# Fitting a minibinder to riboflavin synthase

Riboflavin synthase catalyzes the final step in making vitamin B2, and the target here comes from Planctomycetota. Its binding site spans a helix near the C-terminus, the tail beyond it, and neighboring strands and loops.

Target sequence: MFTGLVEHLATVAQVLPQPPGKRIEVDAGPVAEGAQIGDSVAINGCCLTVIEIDGQRLSFEAGEETLSRTVLGGLVAGSLVNLERALRAGDRLGGHYVSGHVDALGQLILREEDPPWAKLWFGVPPELTRQMASKGSVTVDGVSLTLVDVQDDRFSVALIPHTLQATTLGSRAIGDRVNIETDLLAKYVQRQLETEDRWSTDKPPAT

Starting binder, with 78 residues and three helices: HHHHNVDPEWYARLLKQLLKVIRRKADRAEREGLRLPEGQRREMRRIVPVLRDIRERAPELAEVIDEVLEAAARLLAQ

Predicted starting complex, target first:
Amino acid sequence: MFTGLVEHLATVAQVLPQPPGKRIEVDAGPVAEGAQIGDSVAINGCCLTVIEIDGQRLSFEAGEETLSRTVLGGLVAGSLVNLERALRAGDRLGGHYVSGHVDALGQLILREEDPPWAKLWFGVPPELTRQMASKGSVTVDGVSLTLVDVQDDRFSVALIPHTLQATTLGSRAIGDRVNIETDLLAKYVQRQLETEDRWSTDKPPAT
Amino acid sequence: HHHHNVDPEWYARLLKQLLKVIRRKADRAEREGLRLPEGQRREMRRIVPVLRDIRERAPELAEVIDEVLEAAARLLAQ
Repeated sequence: MFTGLVEHLATVAQVLPQPPGKRIEVDAGPVAEGAQIGDSVAINGCCLTVIEIDGQRLSFEAGEETLSRTVLGGLVAGSLVNLERALRAGDRLGGHYVSGHVDALGQLILREEDPPWAKLWFGVPPELTRQMASKGSVTVDGVSLTLVDVQDDRFSVALIPHTLQATTLGSRAIGDRVNIETDLLAKYVQRQLETEDRWSTDKPPAT
Repeated sequence: HHHHNVDPEWYARLLKQLLKVIRRKADRAEREGLRLPEGQRREMRRIVPVLRDIRERAPELAEVIDEVLEAAARLLAQ
């Protein structure tokens, strides 16, 4: 479980076949400090498990479904990625509640410079925007962001200078794909509303 | 104040919306003798530990989370 507060902008050292998926090796810097095999790390908001540690280099295995459904399928040596370690017991919730399970790919469709800030628009499948509202939270490549405008097939966010400097979002170009995760509580609220009139006909015997 | 931080007011609003819906369902279930489908009961049980974890990590939300958990227990008792 994560917060969407990126801890390190890291470089992919190597991507190797590891059928049925791939092995991803990342120069993880400070994220590797105290890491153990079996730890969970979000890579661009996708939760993966540490399978090997070599100094500051962490290795992960990504399965075929993960590679096909997330931006991880496009990673190569030299790719930049956002890293966050999983929350420990007692850690405060500094961002929003982020599962590390990517819901869909979005696409950067417009970048409006507002120095030292930037406003980005992302196109997404319309089913995701039903889980969004202005001033709510969304995760983009593992970065917790506040929603500014929400439309049927797109949303906007405003990025402060720190986020532009410290994450992959500072270097995204129009047409680039990103990992999107919508807010878990917003999903659950939507689910409860959609099922309000659905009841079981299989009631236990009355006592 | 960062655009990428949790807004406690946003989560409080979501939790109040959730509370309203779950209470409405629990009231109806008790009044009409209705029961949630088993799939929905499992979904509700899965969110309970998430709400408890948020409660511990964001104590300012504890009161509204406790109300949601109470309403969920009423609904699951049917």

All structures and binding effects here are computed predictions, not measurements. Each round mutates the best design so far, the incumbent, and is compared with it. Mutations carry forward only when they produce a new incumbent.

## The N-terminal loop and the first two helices

Q: What do V6L, in the binder's N-terminal loop, and E43W, in helix 2, do together?

A: They are expected to hurt badly. Binder L6 trades packing against target G95 and H96 for a backbone hydrogen bond to G94. Binder W43 lies against target Y188 and R191, but the salt bridge to R191 disappears. Losing that charge pair may matter, though either mutation could be responsible.

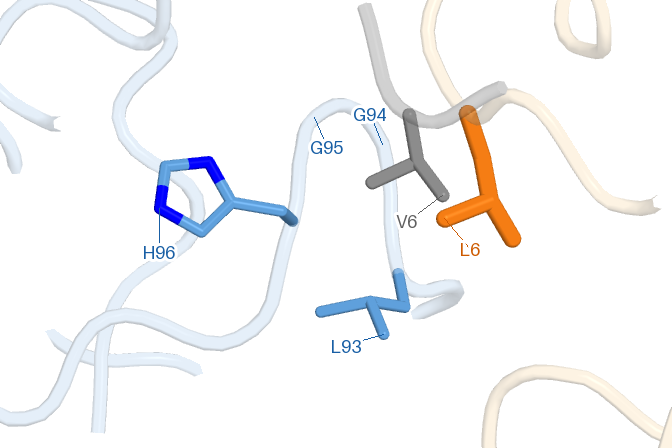
V6L near target G94, G95 and H96, with the old side chain gray, the new one orange and target residues blue. In every panel, a dashed line is a polar contact in that particular model; some don't hold up in repeat predictions, and the text doesn't count them.

Q: How about N5L in the same loop, with R24N in helix 1?

A: The calculation disfavors them. Binder position 5 only grazes the target either way. The shorter, neutral N24 loses arginine's salt bridge to target E196, and neighboring binder K25 loses contacts too, a plausible source of the penalty.

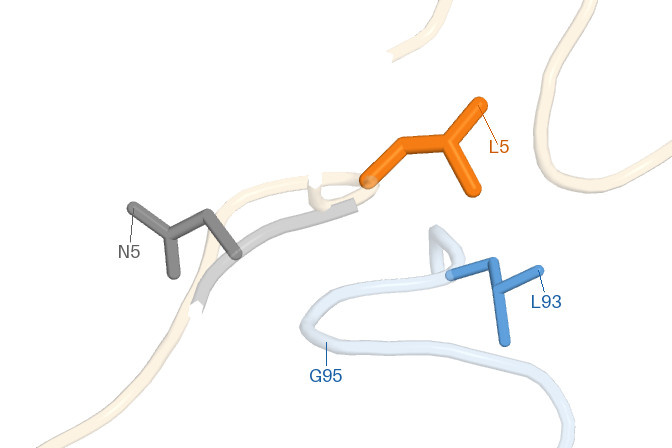
N5L near target L93 and G95, with the old binder superimposed on the new pose.

Q: What happens when helix 2 takes R46E and R57H?

A: The pair is expected to help and enters the incumbent. Binder E46 brushes target Y188, where arginine had no lasting contact. Binder H57 keeps most of arginine's contacts with the target's L87–L93 loop, losing a hydrogen bond to the R88 backbone and gaining contact with M1. These changes do not clearly explain the gain.

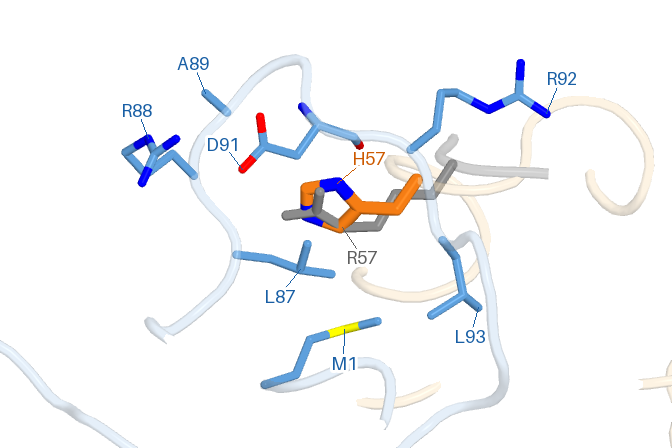
R57H beside target M1 and the loop from L87 to L93.

Q: Do L36V and A58V, in the binder's connecting loops, make a difference?

A: They are expected to hurt. Binder V36 still meets target W199 and binder V58 still meets target L93, but the binder's H57 stops packing against L93. Valine branches close to the backbone and may fit either loop awkwardly.

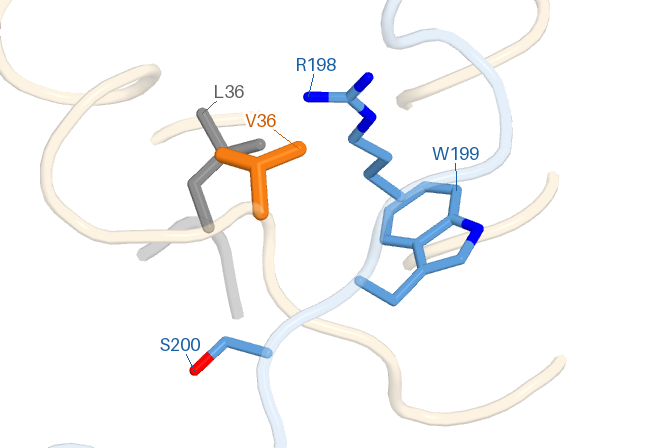
L36V beside target R198, W199 and S200.

## Helix 1 and its neighbors

Q: What does V21A do in helix 1?

A: The prediction is essentially unchanged, so the incumbent stays. Valine rests against target Q192 and L193, which alanine scarcely reaches. That packing appears dispensable, or is offset by new contacts from binder K25 and Q40.

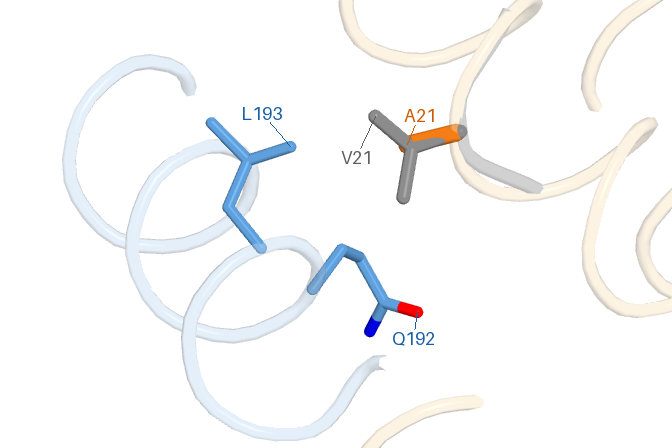
V21A facing target Q192 and L193.

Q: What if W10A in helix 1 accompanies H57R in helix 2?

A: The calculation favors the pair, and both carry forward. Binder A10 gives up tryptophan's packing against target A133, K135 and G136, while the restored R57 regains its hydrogen bond to the target's R88 backbone. Tryptophan may be too bulky here, but neither mutation is tested alone. Both directions of the swap at position 57 occur in favored pairs, leaving its preference unresolved.

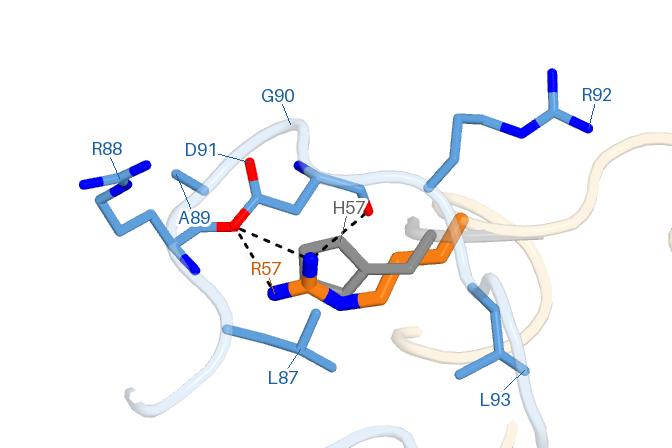
H57R alongside target residues L87 through L93.

Q: How does Y11Q, in helix 1, fare alone?

A: It is expected to help and joins the incumbent. Tyrosine touches target H96, Y97, D183 and L185 and hydrogen-bonds to the Y97 backbone. Glutamine keeps the H96 and L185 contacts and hydrogen-bonds to D183. Binder N5 and R13 also gain hydrogen bonds to the backbones of target T146 and K135, respectively, suggesting that a slimmer polar side chain lets this end settle better.

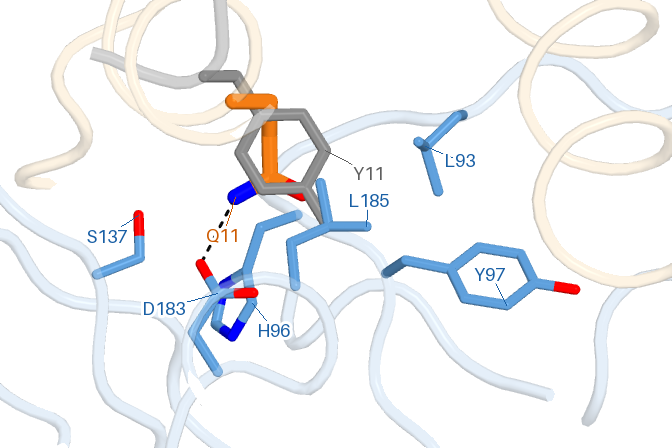
Y11Q among target H96, Y97, D183 and L185.

Q: What comes of V6I in the N-terminal loop plus L18F in helix 1?

A: This combination is disfavored. Binder I6 retains contact with target S144 but loses G95. Binder F18 adds target Q192 to leucine's partners, Y188 and V189. Reaching more residues does not guarantee a better fit, though the cost could lie at either position.

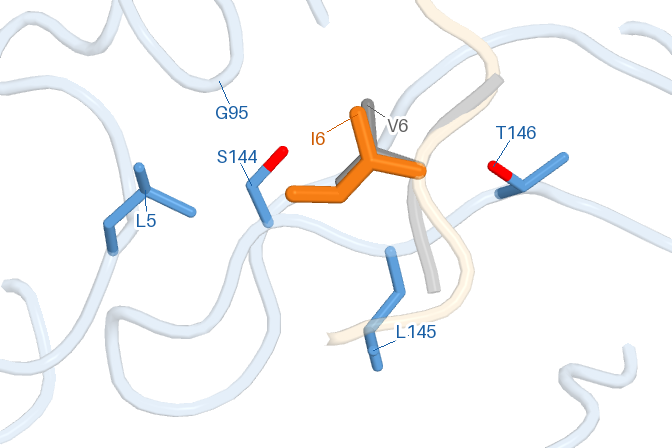
V6I near target G95, S144 and T146.

Q: And V21I, in helix 1?

A: The calculation is indifferent, and valine stays. Isoleucine covers the same target residues, Q192 and L193. With alanine also tolerated, this position seems insensitive to modest size changes.

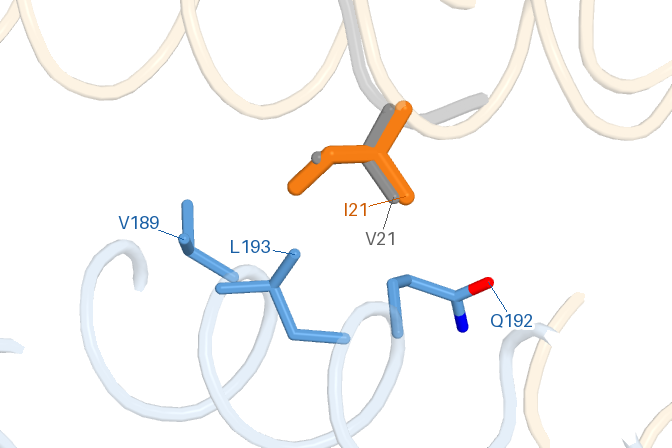
V21I beside target V189, Q192 and L193.

## The target's tail and strands

Q: What follows from R28P in helix 1 and L36M in the next loop?

A: They are expected to hurt. Binder P28 loses both the salt bridge to target D197 and contact with W199, which binder M36 still touches. Proline also lacks the backbone NH used in helical hydrogen bonding, so it may distort helix 1.

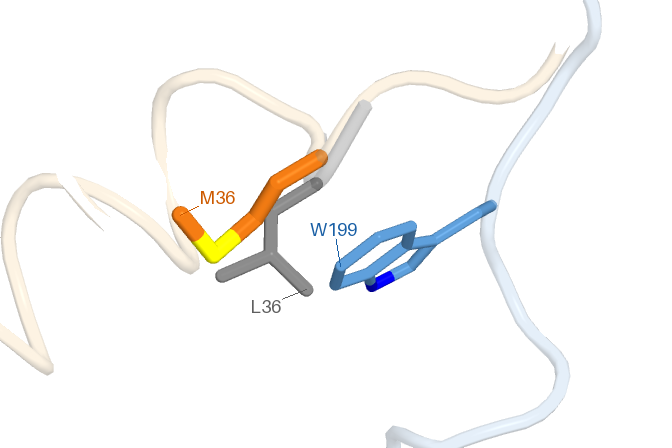
L36M next to target W199.

Q: How do R13K in helix 1 and the loop mutation L36A fare?

A: The calculation disfavors them. Binder K13 keeps the positive charge but loses the hydrogen bond to the target's K135 backbone. Binder A36 still meets target W199, presumably covering less of its ring, and binder R28 loses its salt bridge to target D197. Any of these changes could contribute.

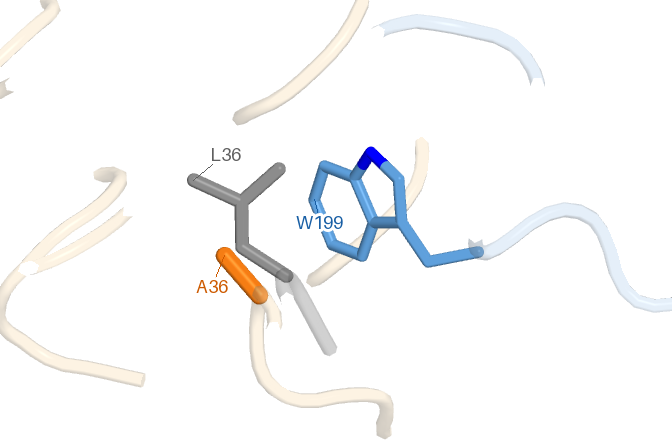
L36A next to target W199.

Q: What about A10I and L18M, both in helix 1?

A: Together they are expected to hurt. In the incumbent, binder A10 touches target G136; isoleucine also reaches K135 and T146. Binder M18 keeps target V189 but exchanges Y188 for L185. This fits a preference for a small residue at 10, leucine at 18, or both.

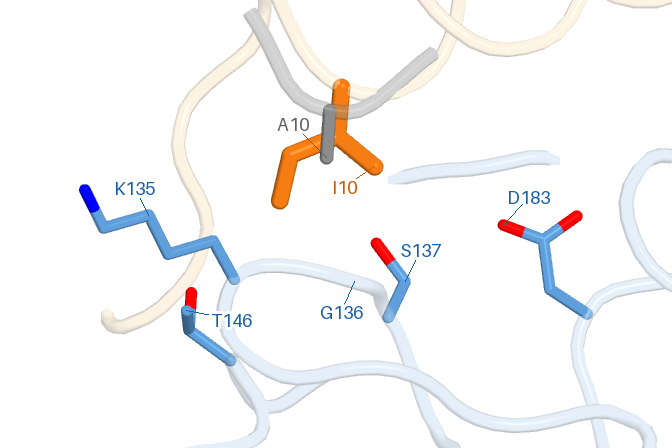
A10I near target K135, G136 and T146.

## Along the target's C-terminal helix

Q: What is the effect of Q40T in helix 2?

A: It is predicted to be about neutral and is not kept. Glutamine sits against target T195, while the shorter threonine only skims it, suggesting that this contact contributes little.

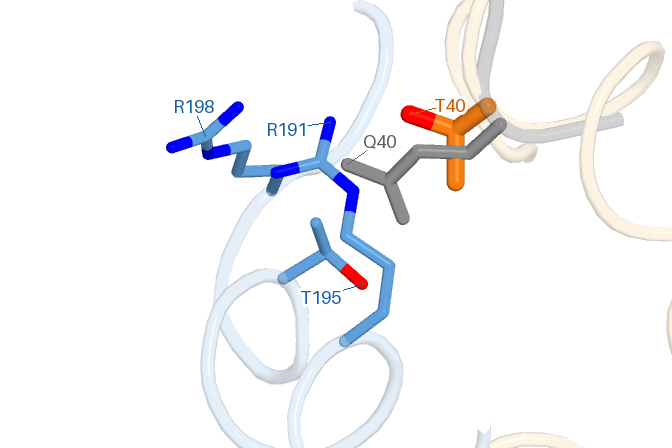
Q40T near target R191, T195 and R198.

Q: Does I47Q, also in helix 2, change things?

A: It is expected neither to help nor to hurt, so isoleucine remains. Both side chains lie against target Y188. Glutamine's methylene groups may provide enough nonpolar surface for the ring.

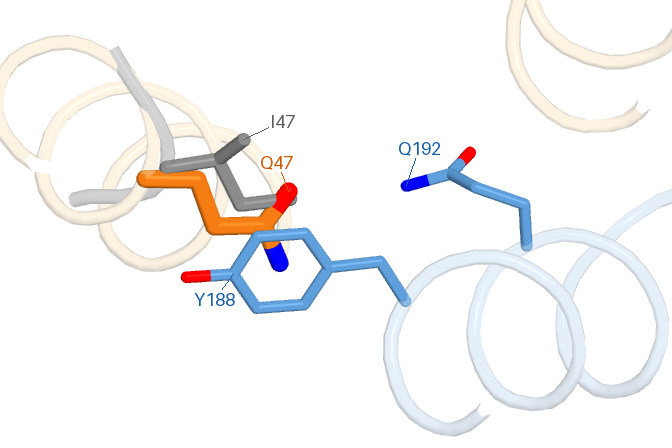
I47Q beside target Y188 and Q192.

Q: What if helix 1 takes K25R and R28M?

A: The calculation strongly disfavors this. Binder R25 still hydrogen-bonds to target Q192 but loses lysine's bond to T195 and contact with E196. Binder M28 stays against target W199 yet cannot form the salt bridge to D197. Covering the tryptophan thus seems insufficient without the surrounding polar contacts.

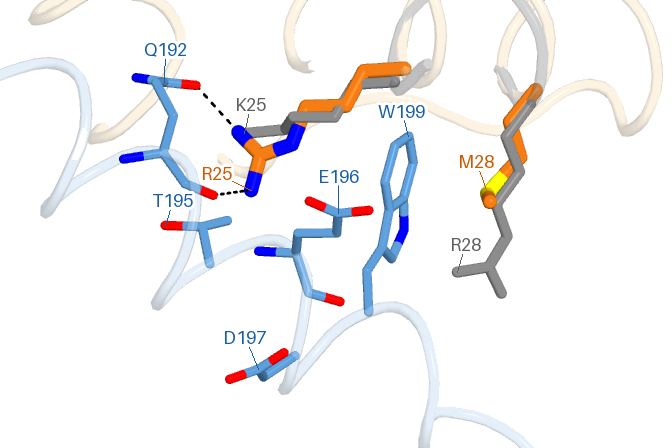
K25R and R28M among target Q192, T195, E196, D197 and W199.

Q: How does helix 2 respond to V50L and D53L?

A: The pair is expected to hurt. Binder L50 adds target L184 to valine's partners, Y97 and Y188. Binder L53 loses aspartate's hydrogen bond and packing with target Y97, touching target M1 instead. The extra hydrophobic contact may not repay the lost polar one.

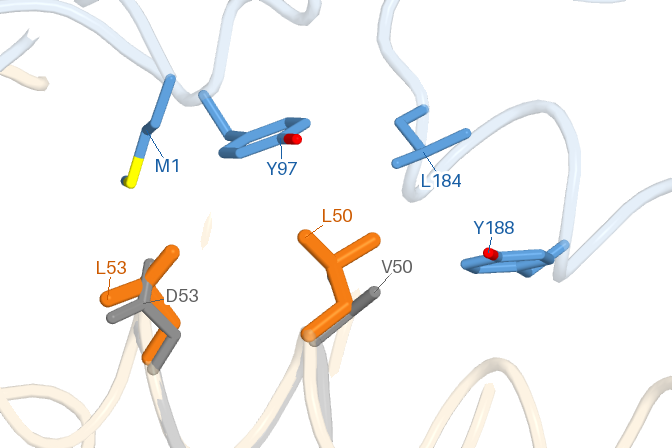
V50L and D53L near target M1, Y97, L184 and Y188.

## The whole interface

The best design overall comes from round 7 and is strongly favored over the start by the calculation. It carries W10A, Y11Q and R46E, with arginine back at position 57, and its interface is modelled with confidence.

Final sequence: HHHHNVDPEAQARLLKQLLKVIRRKADRAEREGLRLPEGQRREMREIVPVLRDIRERAPELAEVIDEVLEAAARLLAQ

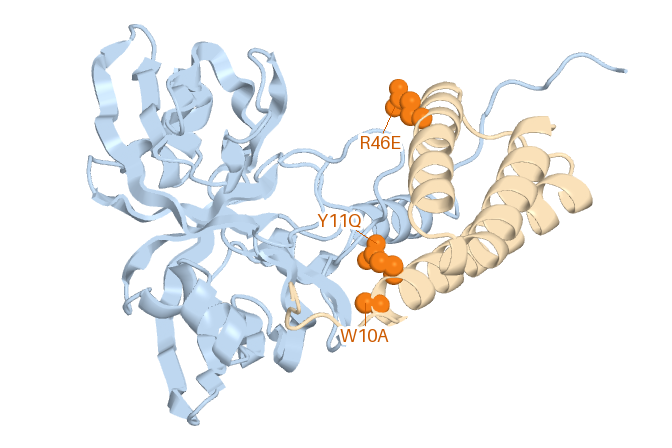
The final complex, with the target pale blue, the binder pale orange and side chains that differ from the start as orange spheres.

The predictions favor a hydrophobic center bordered by specific polar contacts. Binder L14, L15 and L18 cover the target helix around L185 to V189, while binder L34, L36, P37 and L75 gather around target W199. At the target's L87–L93 loop, either arginine or histidine at binder position 57 supplies packing and hydrogen bonds.

The clearest preference is glutamine over tyrosine at binder position 11, the only gain from a lone mutation. Paired mutations suggest, less firmly, keeping a small residue at 10, valine at 6 and leucine at 18 and 36. They also support binder R24, R28 and E43 opposite target E196, D197 and R191, and hydrogen bonds from binder R13, K25 and D53.

Binder positions 21, 40 and 47 tolerate the substitutions tried. Elsewhere, the predictions argue against proline in helix 1, bulk at position 10, and trading a salt bridge or hydrogen bond for more hydrophobic surface.